Nanobody design review: UPF0102 protein AA931_03390

Target, UPF0102 protein AA931_03390 from Bacillota: MSKGAYYEEAACQYLTARGLVLLERNYRTQGGEIDLVMRDGATLVFVEVKFRSTLTYGHPLEAVSPVKQRRLKRTALFYLAQTNCCYDAVRFDVLGITKMGQTMKFLWVKGAFE

Starting nanobody, numbered sequentially along its chain: EVQLVESGGGLVQAGESLRLSCAASGSISSFMAIGWYRQPPGKQREGVAAITAIDLTNYAESVKGRFAISKANAKNTVYLQMNSLRPEDTAVYYCKVMKTNDGYWGQGTQVTVSS

The two are predicted to dock like this:
């Protein structure tokens, strides 16, 4: 299993344990991709998973760049066009993961950007 | 806060048409999506149609080919053209705006289709 796939699985398990429901992994369009598409009640949640090294542990989670934000939003609009308008809102979350020995540390930023 | 005002509802006979309007207090070009939902008597609210910020549309299967959603950005208004109406289309119709982290509902407009 690639390192990226390993951390995406860990992210999925962490978020589902906290009440989110997985809808799709690695949603791709011609113009971008979203790591995890999930549901939090009536809110559609798009999650960016970031792996952080132990060297950055204790530093603030790096913000998603404006260019990346625009790409994620556009990709989310394609996903929304596939749904039957079932959701009340959309949300963009970031989940940072740092592996420290045999443990993982998670930093979940709900509504990381608008 | 975005305020939404639906209009255009009423009582019609089966086979007739109605056009619903949803006027928004803010610029609709900045919303992620705008949609129409309906609540039939004694039932849960269900999605009808939606249009995204990039003009992609989606429809419930029960209304495909009969209903059409559109928007006029200059008027901050979203429309639902409802053709070939059936008694089962009887419901309160709601306009819904989806923004990042927020969503807003209108007050609803009654559509009643008699046989």
């Amino acid at each position: 299993m690639s390192k990226g796939a390993y951390y995406e699985e860990a992210a999925c398990q962490y978020l589902t344990a906290r009440g989110l429901v997985l809808l799709e992994r690695n949603y791709r369009t011609q113009g971008g991709e979203i790591d995890l598409v999930m549901r939090d009640g009536a809110t559609l949640v798009f999650v960016e998973v970031k792996f952080r090294s132990t060297l950055t542990y204790g530093h603030p989670l790096e913000a998603v760049s404006p260019v990346k934000q625009r790409r994620l939003k556009r990709t989310a609009l394609f996903y929304l066009a596939q749904t039957n308008c079932c959701y009340d809102a959309v949300r963009f979350d970031v989940l940072g993961i740092t592996k420290m020995g045999q443990t993982m540390k998670f930093l979940w930023v709900k509504g990381a950007f608008e | 806060e975005v305020q939404l005002v639906e209009s255009g509802g009423g009582l019609v006979q089966a086979g007739e048409s109605l056009r619903l309007s949803c006027a928004a207090s803010g610029s609709i070009s900045s919303f992620m999506a705008i949609g129409w939902y309906r609540q039939p008597p004694g039932k849960q609210r269900e999605g009808v149609a939606a249009i995204t910020a990039i003009d992609l549309t989606n429809y419930a299967e029960s209304v495909k080919g009969r209903f059409a959603i559109s928007k006029a950005n200059a008027k901050n208004t979203v429309y639902l053209q409802m053709n070939s109406l059936r008694p089962e289309d009887t419901a309160v119709y709601y306009c819904k705006v989806m923004k990042t982290n927020d969503g807003y509902w209108g007050q609803g407009t009654q559509v009643t289709v008699s046989s």

Every structure and change in binding described here was computed, not measured.

1. The first variant combined M32Q and N101D. The binder's Met32, in CDR1, lay against target Leu77, Leu80, Val90 and Phe92, while Asn101, in CDR3, shared a backbone hydrogen bond with target Val90. The predicted outcome, compared with the start, was a large loss. No reliable pose emerged; polarity in a hydrophobic patch and an acid near target Glu114 were both plausible causes.

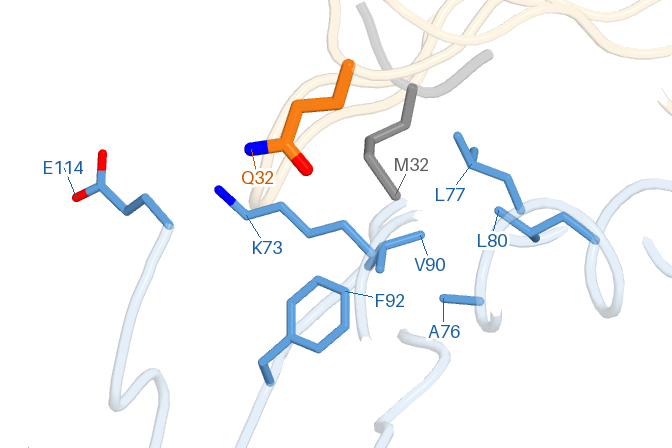
M32Q is shown with the old side chain gray, the new one orange, and target residues including Leu77, Leu80, Val90 and Phe92 blue. The close-ups each come from a single predicted structure, whose polar contacts are dashed; the text follows the consensus of the predictions, so the two can differ.

2. N101T alone replaced the asparagine paired with target Val90. With it present, the binder's modelled hold loosened. Thr101 touched target Glu114 but lacked the backbone bond, and contacts with target Ala81 and Tyr87 disappeared elsewhere. The branched threonine may have disfavored the loop shape needed for pairing.

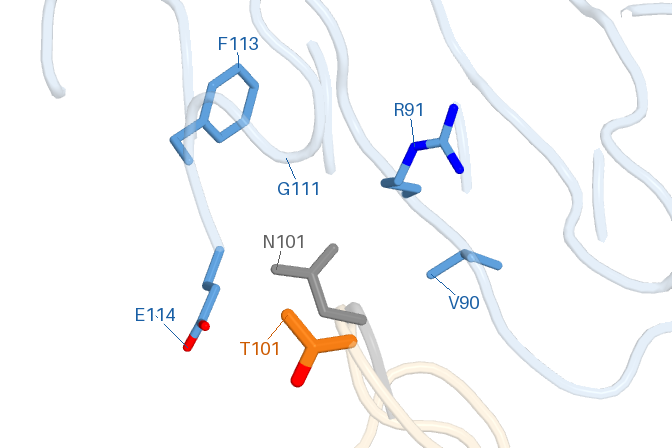
N101T is shown beside target Val90, Gly111 and Glu114.

3. N58D and N101H replaced Asn58 in CDR2, which hydrogen-bonded to the backbone of target Ala81 and Thr83, and Asn101, the partner of target Val90. The computed verdict was strongly destabilizing for binding. Aspartate cannot donate hydrogen bonds as asparagine does, but without a dependable pose neither replacement could be singled out.

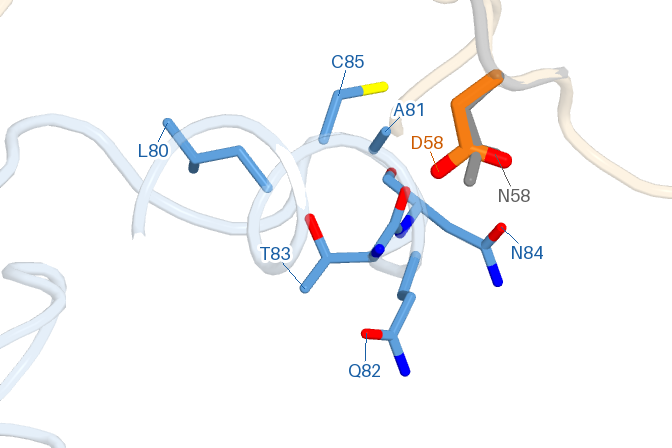
N58D is laid onto the earlier design's pose, near target Ala81, Thr83 and Asn84.

4. K96E reversed the charge of a CDR3 lysine that rested on target Asp88 and hydrogen-bonded to its backbone. Introduced into the starting design, it produced a large loss in predicted binding. The binder could not be placed with confidence, though repulsion from target Asp88 was a likely cause.

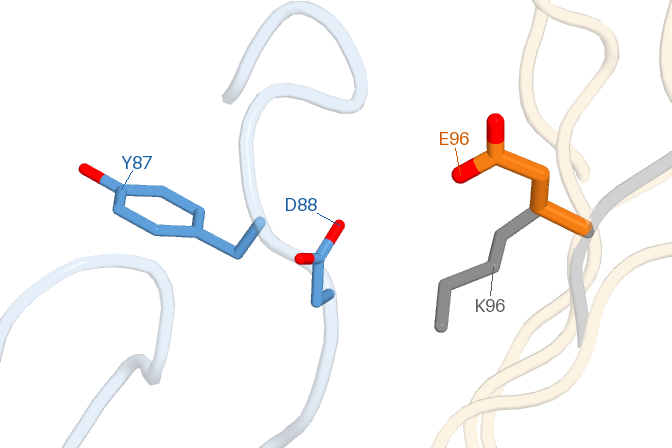
K96E is laid onto the earlier design's pose, beside target Tyr87 and Asp88.

5. I54H, Y59F and T100A came together. The binder's Ile54 contacted target Leu77 and Phe78, Tyr59 grazed target Asn84, and Thr100 met target Phe92 and Glu114. Relative to the start, they greatly weakened the predicted association. The pose was uncertain, leaving reduced nonpolar contact at binder positions 54 and 100 as only a possibility.

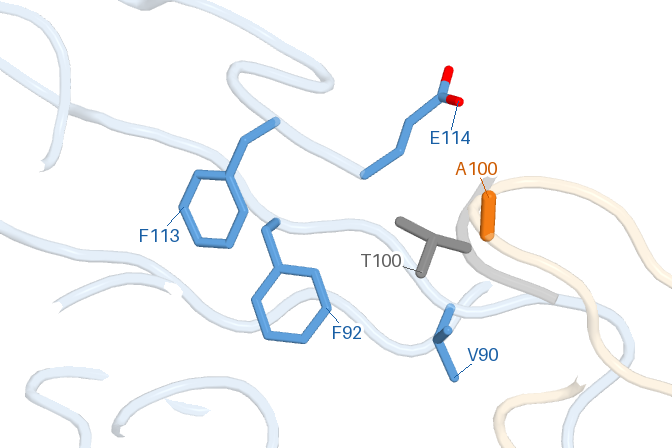
T100A is shown with target Val90, Phe92 and Glu114.

6. L56I changed a CDR2 leucine lying on target Phe78 and Ala81, and N101R changed the partner of target Val90. The predicted result against the start was a loss. Both positions kept those contacts, and Arg101 added a hydrogen bond to the backbone of target Gly111 and a salt bridge to target Glu114. The binder's Lys96 shifted its hydrogen bond from target Asp88 to Tyr87. These contacts did not explain the decline.

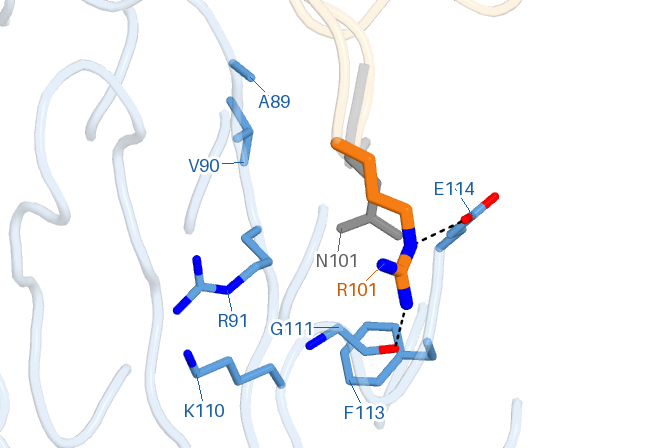
N101R is shown near target Val90, Gly111 and Glu114.

7. K99V and T100R altered CDR3, where Lys99 brushed target Ala89 and Val90, and Thr100 lay against target Phe92 and Glu114. With both present, the modelled hold loosened sharply. No credible pose resulted; arginine may have fitted poorly between target Phe92 and the positive Lys73, but its effect was not isolated.

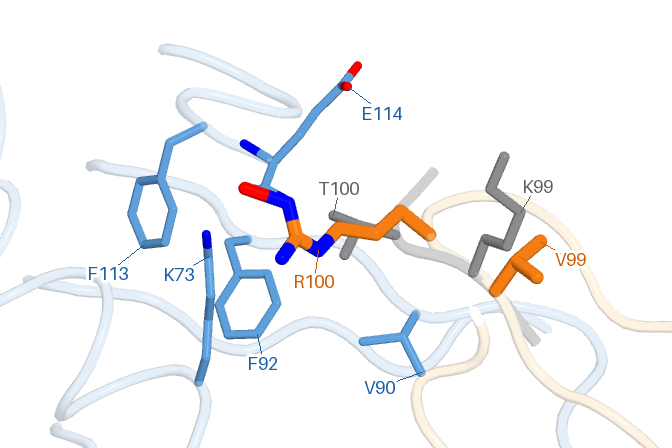
T100R and K99V are shown with target Lys73, Val90, Phe92 and Glu114.

8. N58S shortened the side chain bonded to the backbone of target Ala81 and Thr83. The computed verdict was roughly neutral, and the starting design was retained. Ser58 merely touched target Ala81, suggesting that those hydrogen bonds contributed little net stability.

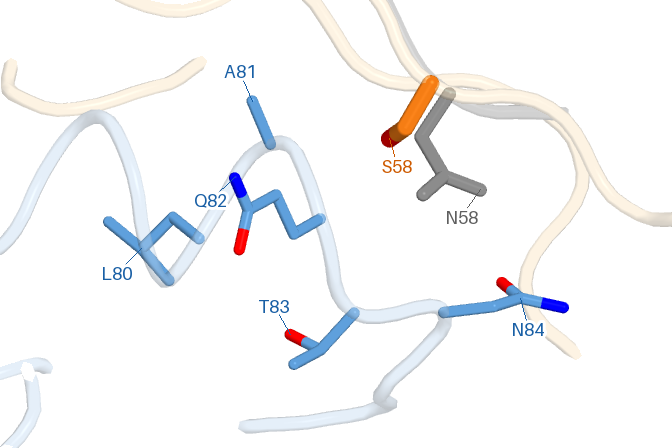
N58S is shown beside target Ala81, Thr83 and Asn84.

9. M98I replaced a CDR3 methionine that contacted target Tyr87 and Ala89. It produced a gain in predicted binding, making this variant the best design so far. Ile98 kept the contact with target Ala89, and the neighboring Lys99 gained a backbone hydrogen bond with target Val90. Isoleucine favors an extended backbone, which may have helped the loop pair with that target strand.

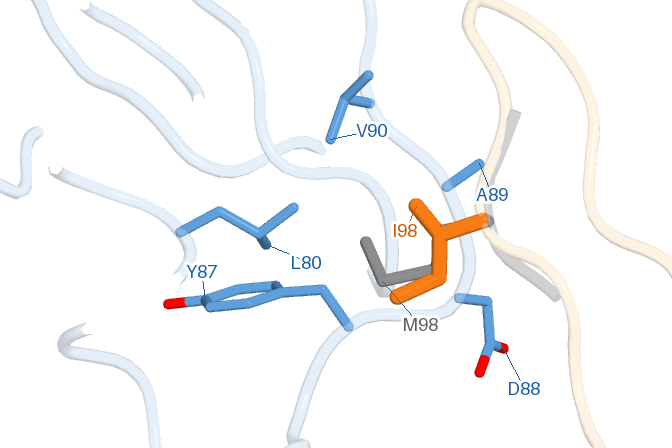
M98I is shown with target Tyr87, Ala89 and Val90.

10. M32W, N58Q and N101E spanned all three CDRs. Met32 touched target Leu77, Val90 and Phe92; Asn58 bonded to target Ala81 and Thr83, and Asn101 to target Val90 and Glu114. Relative to the best design so far, the predicted association was far weaker. No pose was trustworthy, but tryptophan's bulk or glutamate's charge near target Glu114 could have been responsible.

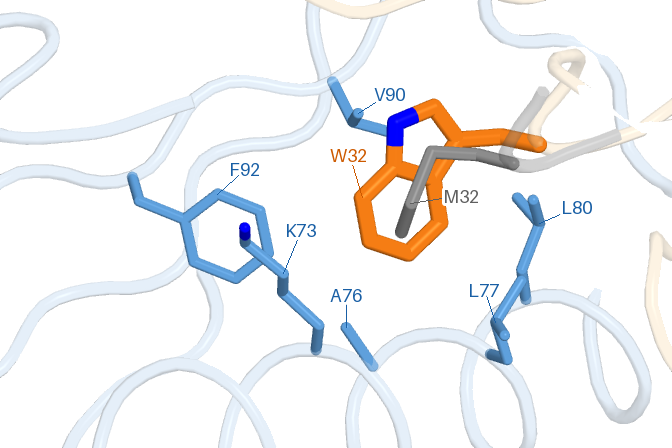
M32W is shown among target Leu77, Leu80, Val90 and Phe92.

11. A33V enlarged a CDR1 residue that skimmed target Leu80, and I98T replaced the isoleucine on target Ala89. The predicted outcome was a large loss. Val33 met target Leu80 and Thr98 still reached Ala89, but the binder's framework Tyr37 lost target Cys85, and its Ala53 lost target Leu77. Added bulk or polarity may have shifted the binder's seating.

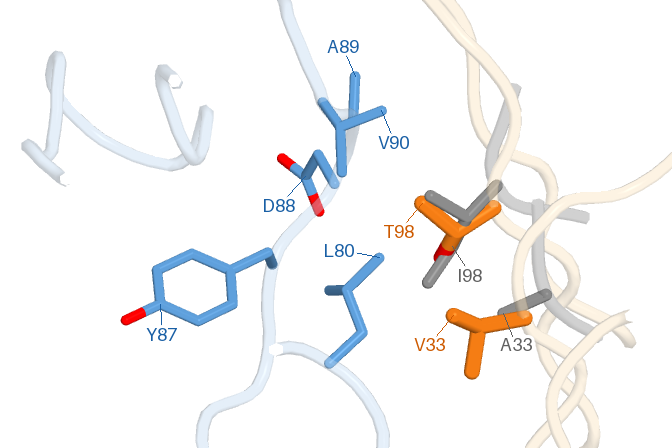
I98T and A33V are shown with target Leu80, Tyr87 and Ala89.

12. L56V trimmed the leucine resting on target Phe78 and Ala81. With valine there, the modelled hold loosened. The same partners remained, so the contacts offered no clear explanation. Together with variant 6, this hinted that side chains branching next to the backbone fitted this target helix less well than leucine.

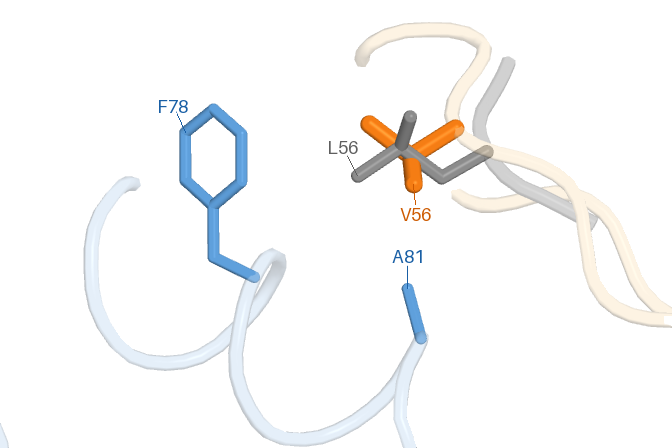
L56V is shown against target Phe78 and Ala81.

13. T100I replaced the threonine on target Phe92 and Glu114, and G103F replaced a CDR3 glycine that scarcely reached target Asp88 and Ala89. The computed verdict was stabilizing, and both were carried forward. Ile100 added contact with target Lys73, while Phe103 and Ile98 settled against target Asp88. Greater buried surface probably helped, though neither replacement was tested alone.

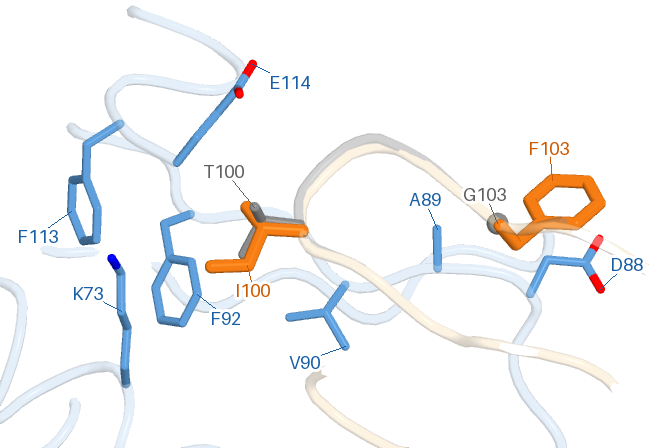
T100I and G103F are shown with target Lys73, Asp88, Phe92 and Glu114.

14. K99G, N101K and D102R came next. The binder's Lys99 and Asn101 paired with the backbone of target Val90, while Asp102 grazed target Asp88 and Ala89. The set produced a gain in predicted binding and was kept. Both backbone bonds survived, Lys101 touched target Gly111, and Lys101 and Arg102 each formed a salt bridge with target Glu114, although Ile100 lost target Lys73. Better charge matching with this acidic region was the likely shared benefit.

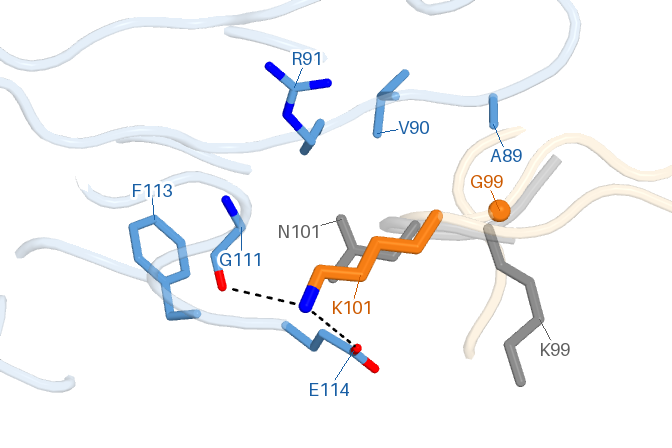
N101K and K99G are shown beside target Val90, Gly111 and Glu114.

15. T52Y enlarged a CDR2 threonine touching target Ala81, and R102V replaced the arginine bridged to target Glu114. Relative to the best design so far, they weakened the predicted association. Tyr52 spread across target Leu80, Ala81 and Cys85, and Ile100 regained target Lys73, but Val102 made only glancing contact. Losing the salt bridge may have outweighed the added packing.

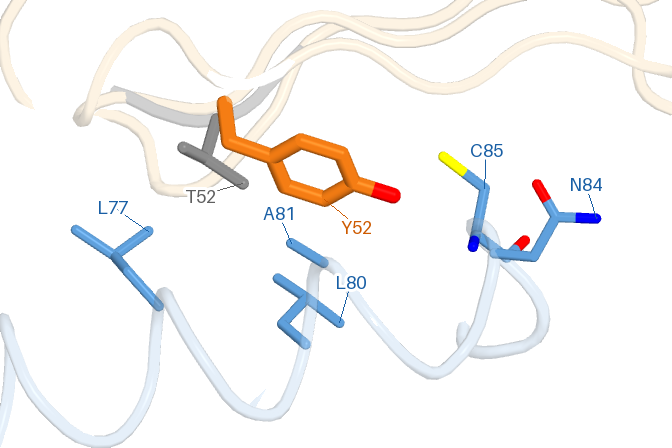
T52Y is shown with target Leu80, Ala81 and Cys85.

16. T52I, K101F and R102D changed the threonine on target Ala81 and both residues bridged to target Glu114. The predicted result was a large loss. No reliable pose was found; exchanging two positive charges for a neutral ring and an acid plausibly turned attraction into repulsion.

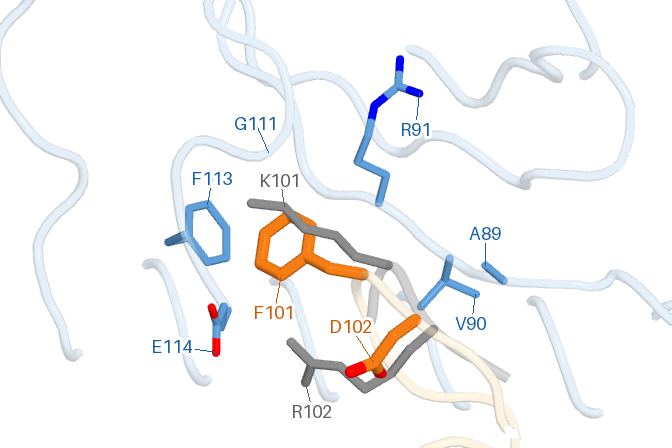
K101F and R102D are shown near target Val90, Arg91 and Glu114.

17. K101F and F103G replaced the lysine contacting target Val90, Gly111 and Glu114 and the ring on target Asp88. With both present, the modelled hold loosened. Phe101 kept the backbone bond and added target Arg91, but Gly103 made little contact. Both salt bridges to target Glu114 vanished, as did the bond from the binder's Asn58 to target Ala81. Lost charge pairing and lost packing may both have mattered.

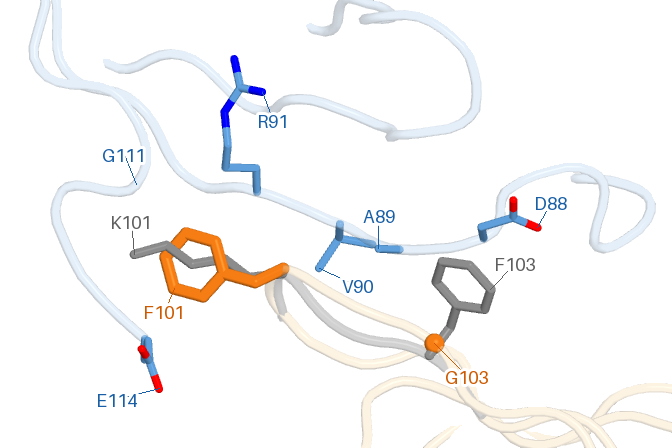
K101F and F103G are shown with target Asp88, Val90, Arg91 and Glu114.

18. I98W and K101I replaced the isoleucine lying against target Cys85, Asp88 and Ala89 and the lysine bonded to target Val90 and Glu114. The computed verdict was strongly destabilizing. With no dependable pose, crowding by tryptophan and removal of the positive charge remained unseparated possibilities.

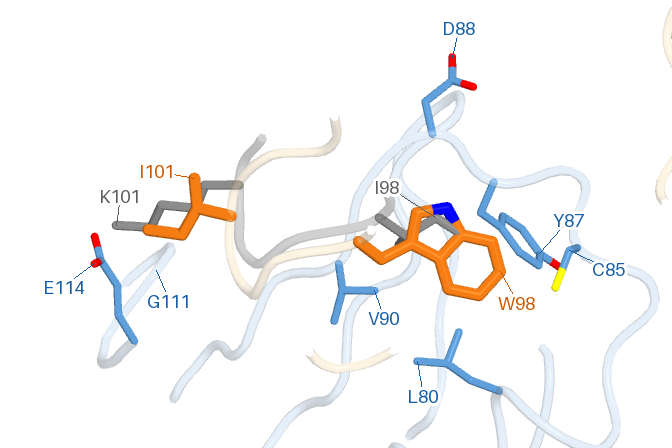
I98W and K101I are shown with target Cys85, Asp88, Val90 and Glu114.

The best design overall was variant 14, carrying M98I, K99G, T100I, N101K, D102R and G103F. It was predicted to bind far better than the start, with a confidently modelled interface.

Final sequence: EVQLVESGGGLVQAGESLRLSCAASGSISSFMAIGWYRQPPGKQREGVAAITAIDLTNYAESVKGRFAISKANAKNTVYLQMNSLRPEDTAVYYCKVIGIKRFYWGQGTQVTVSS

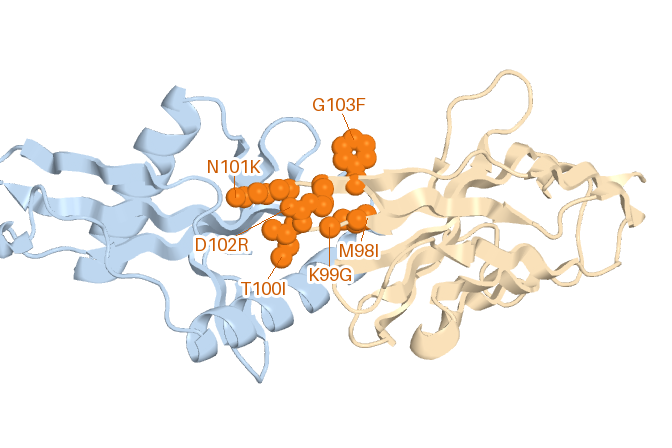
The whole final complex is shown with the target pale blue, the binder pale orange, and side chains that differ from the start as orange spheres.

Against the target helix bearing Leu77, Phe78 and Ala81, the predictions favored retaining the binder's mostly nonpolar Met32, Thr52, Ala53, Ile54 and Leu56. Binder position 58 accepted asparagine or serine, and framework Tyr37 bonded to the backbone of target Cys85.

All the predicted gains came from CDR3. The favored loop paired its backbone at positions 99 and 101 with target Val90 and carried medium-sized hydrophobic side chains at 98 and 100. It set Lys96 and Phe103 against target Asp88, and positive residues at 101 and 102 against target Glu114. Among the retained replacements, only M98I was tested alone, and variant 6 showed that a new salt bridge did not guarantee a predicted gain.

The predictions argued most directly against glutamate at binder position 96, valine at 56 and threonine at 101. Less certainly, because the replacements came in groups, they disfavored acids at 101 or 102, removal of the positive charges there, and polar or very bulky side chains at 32 and 98.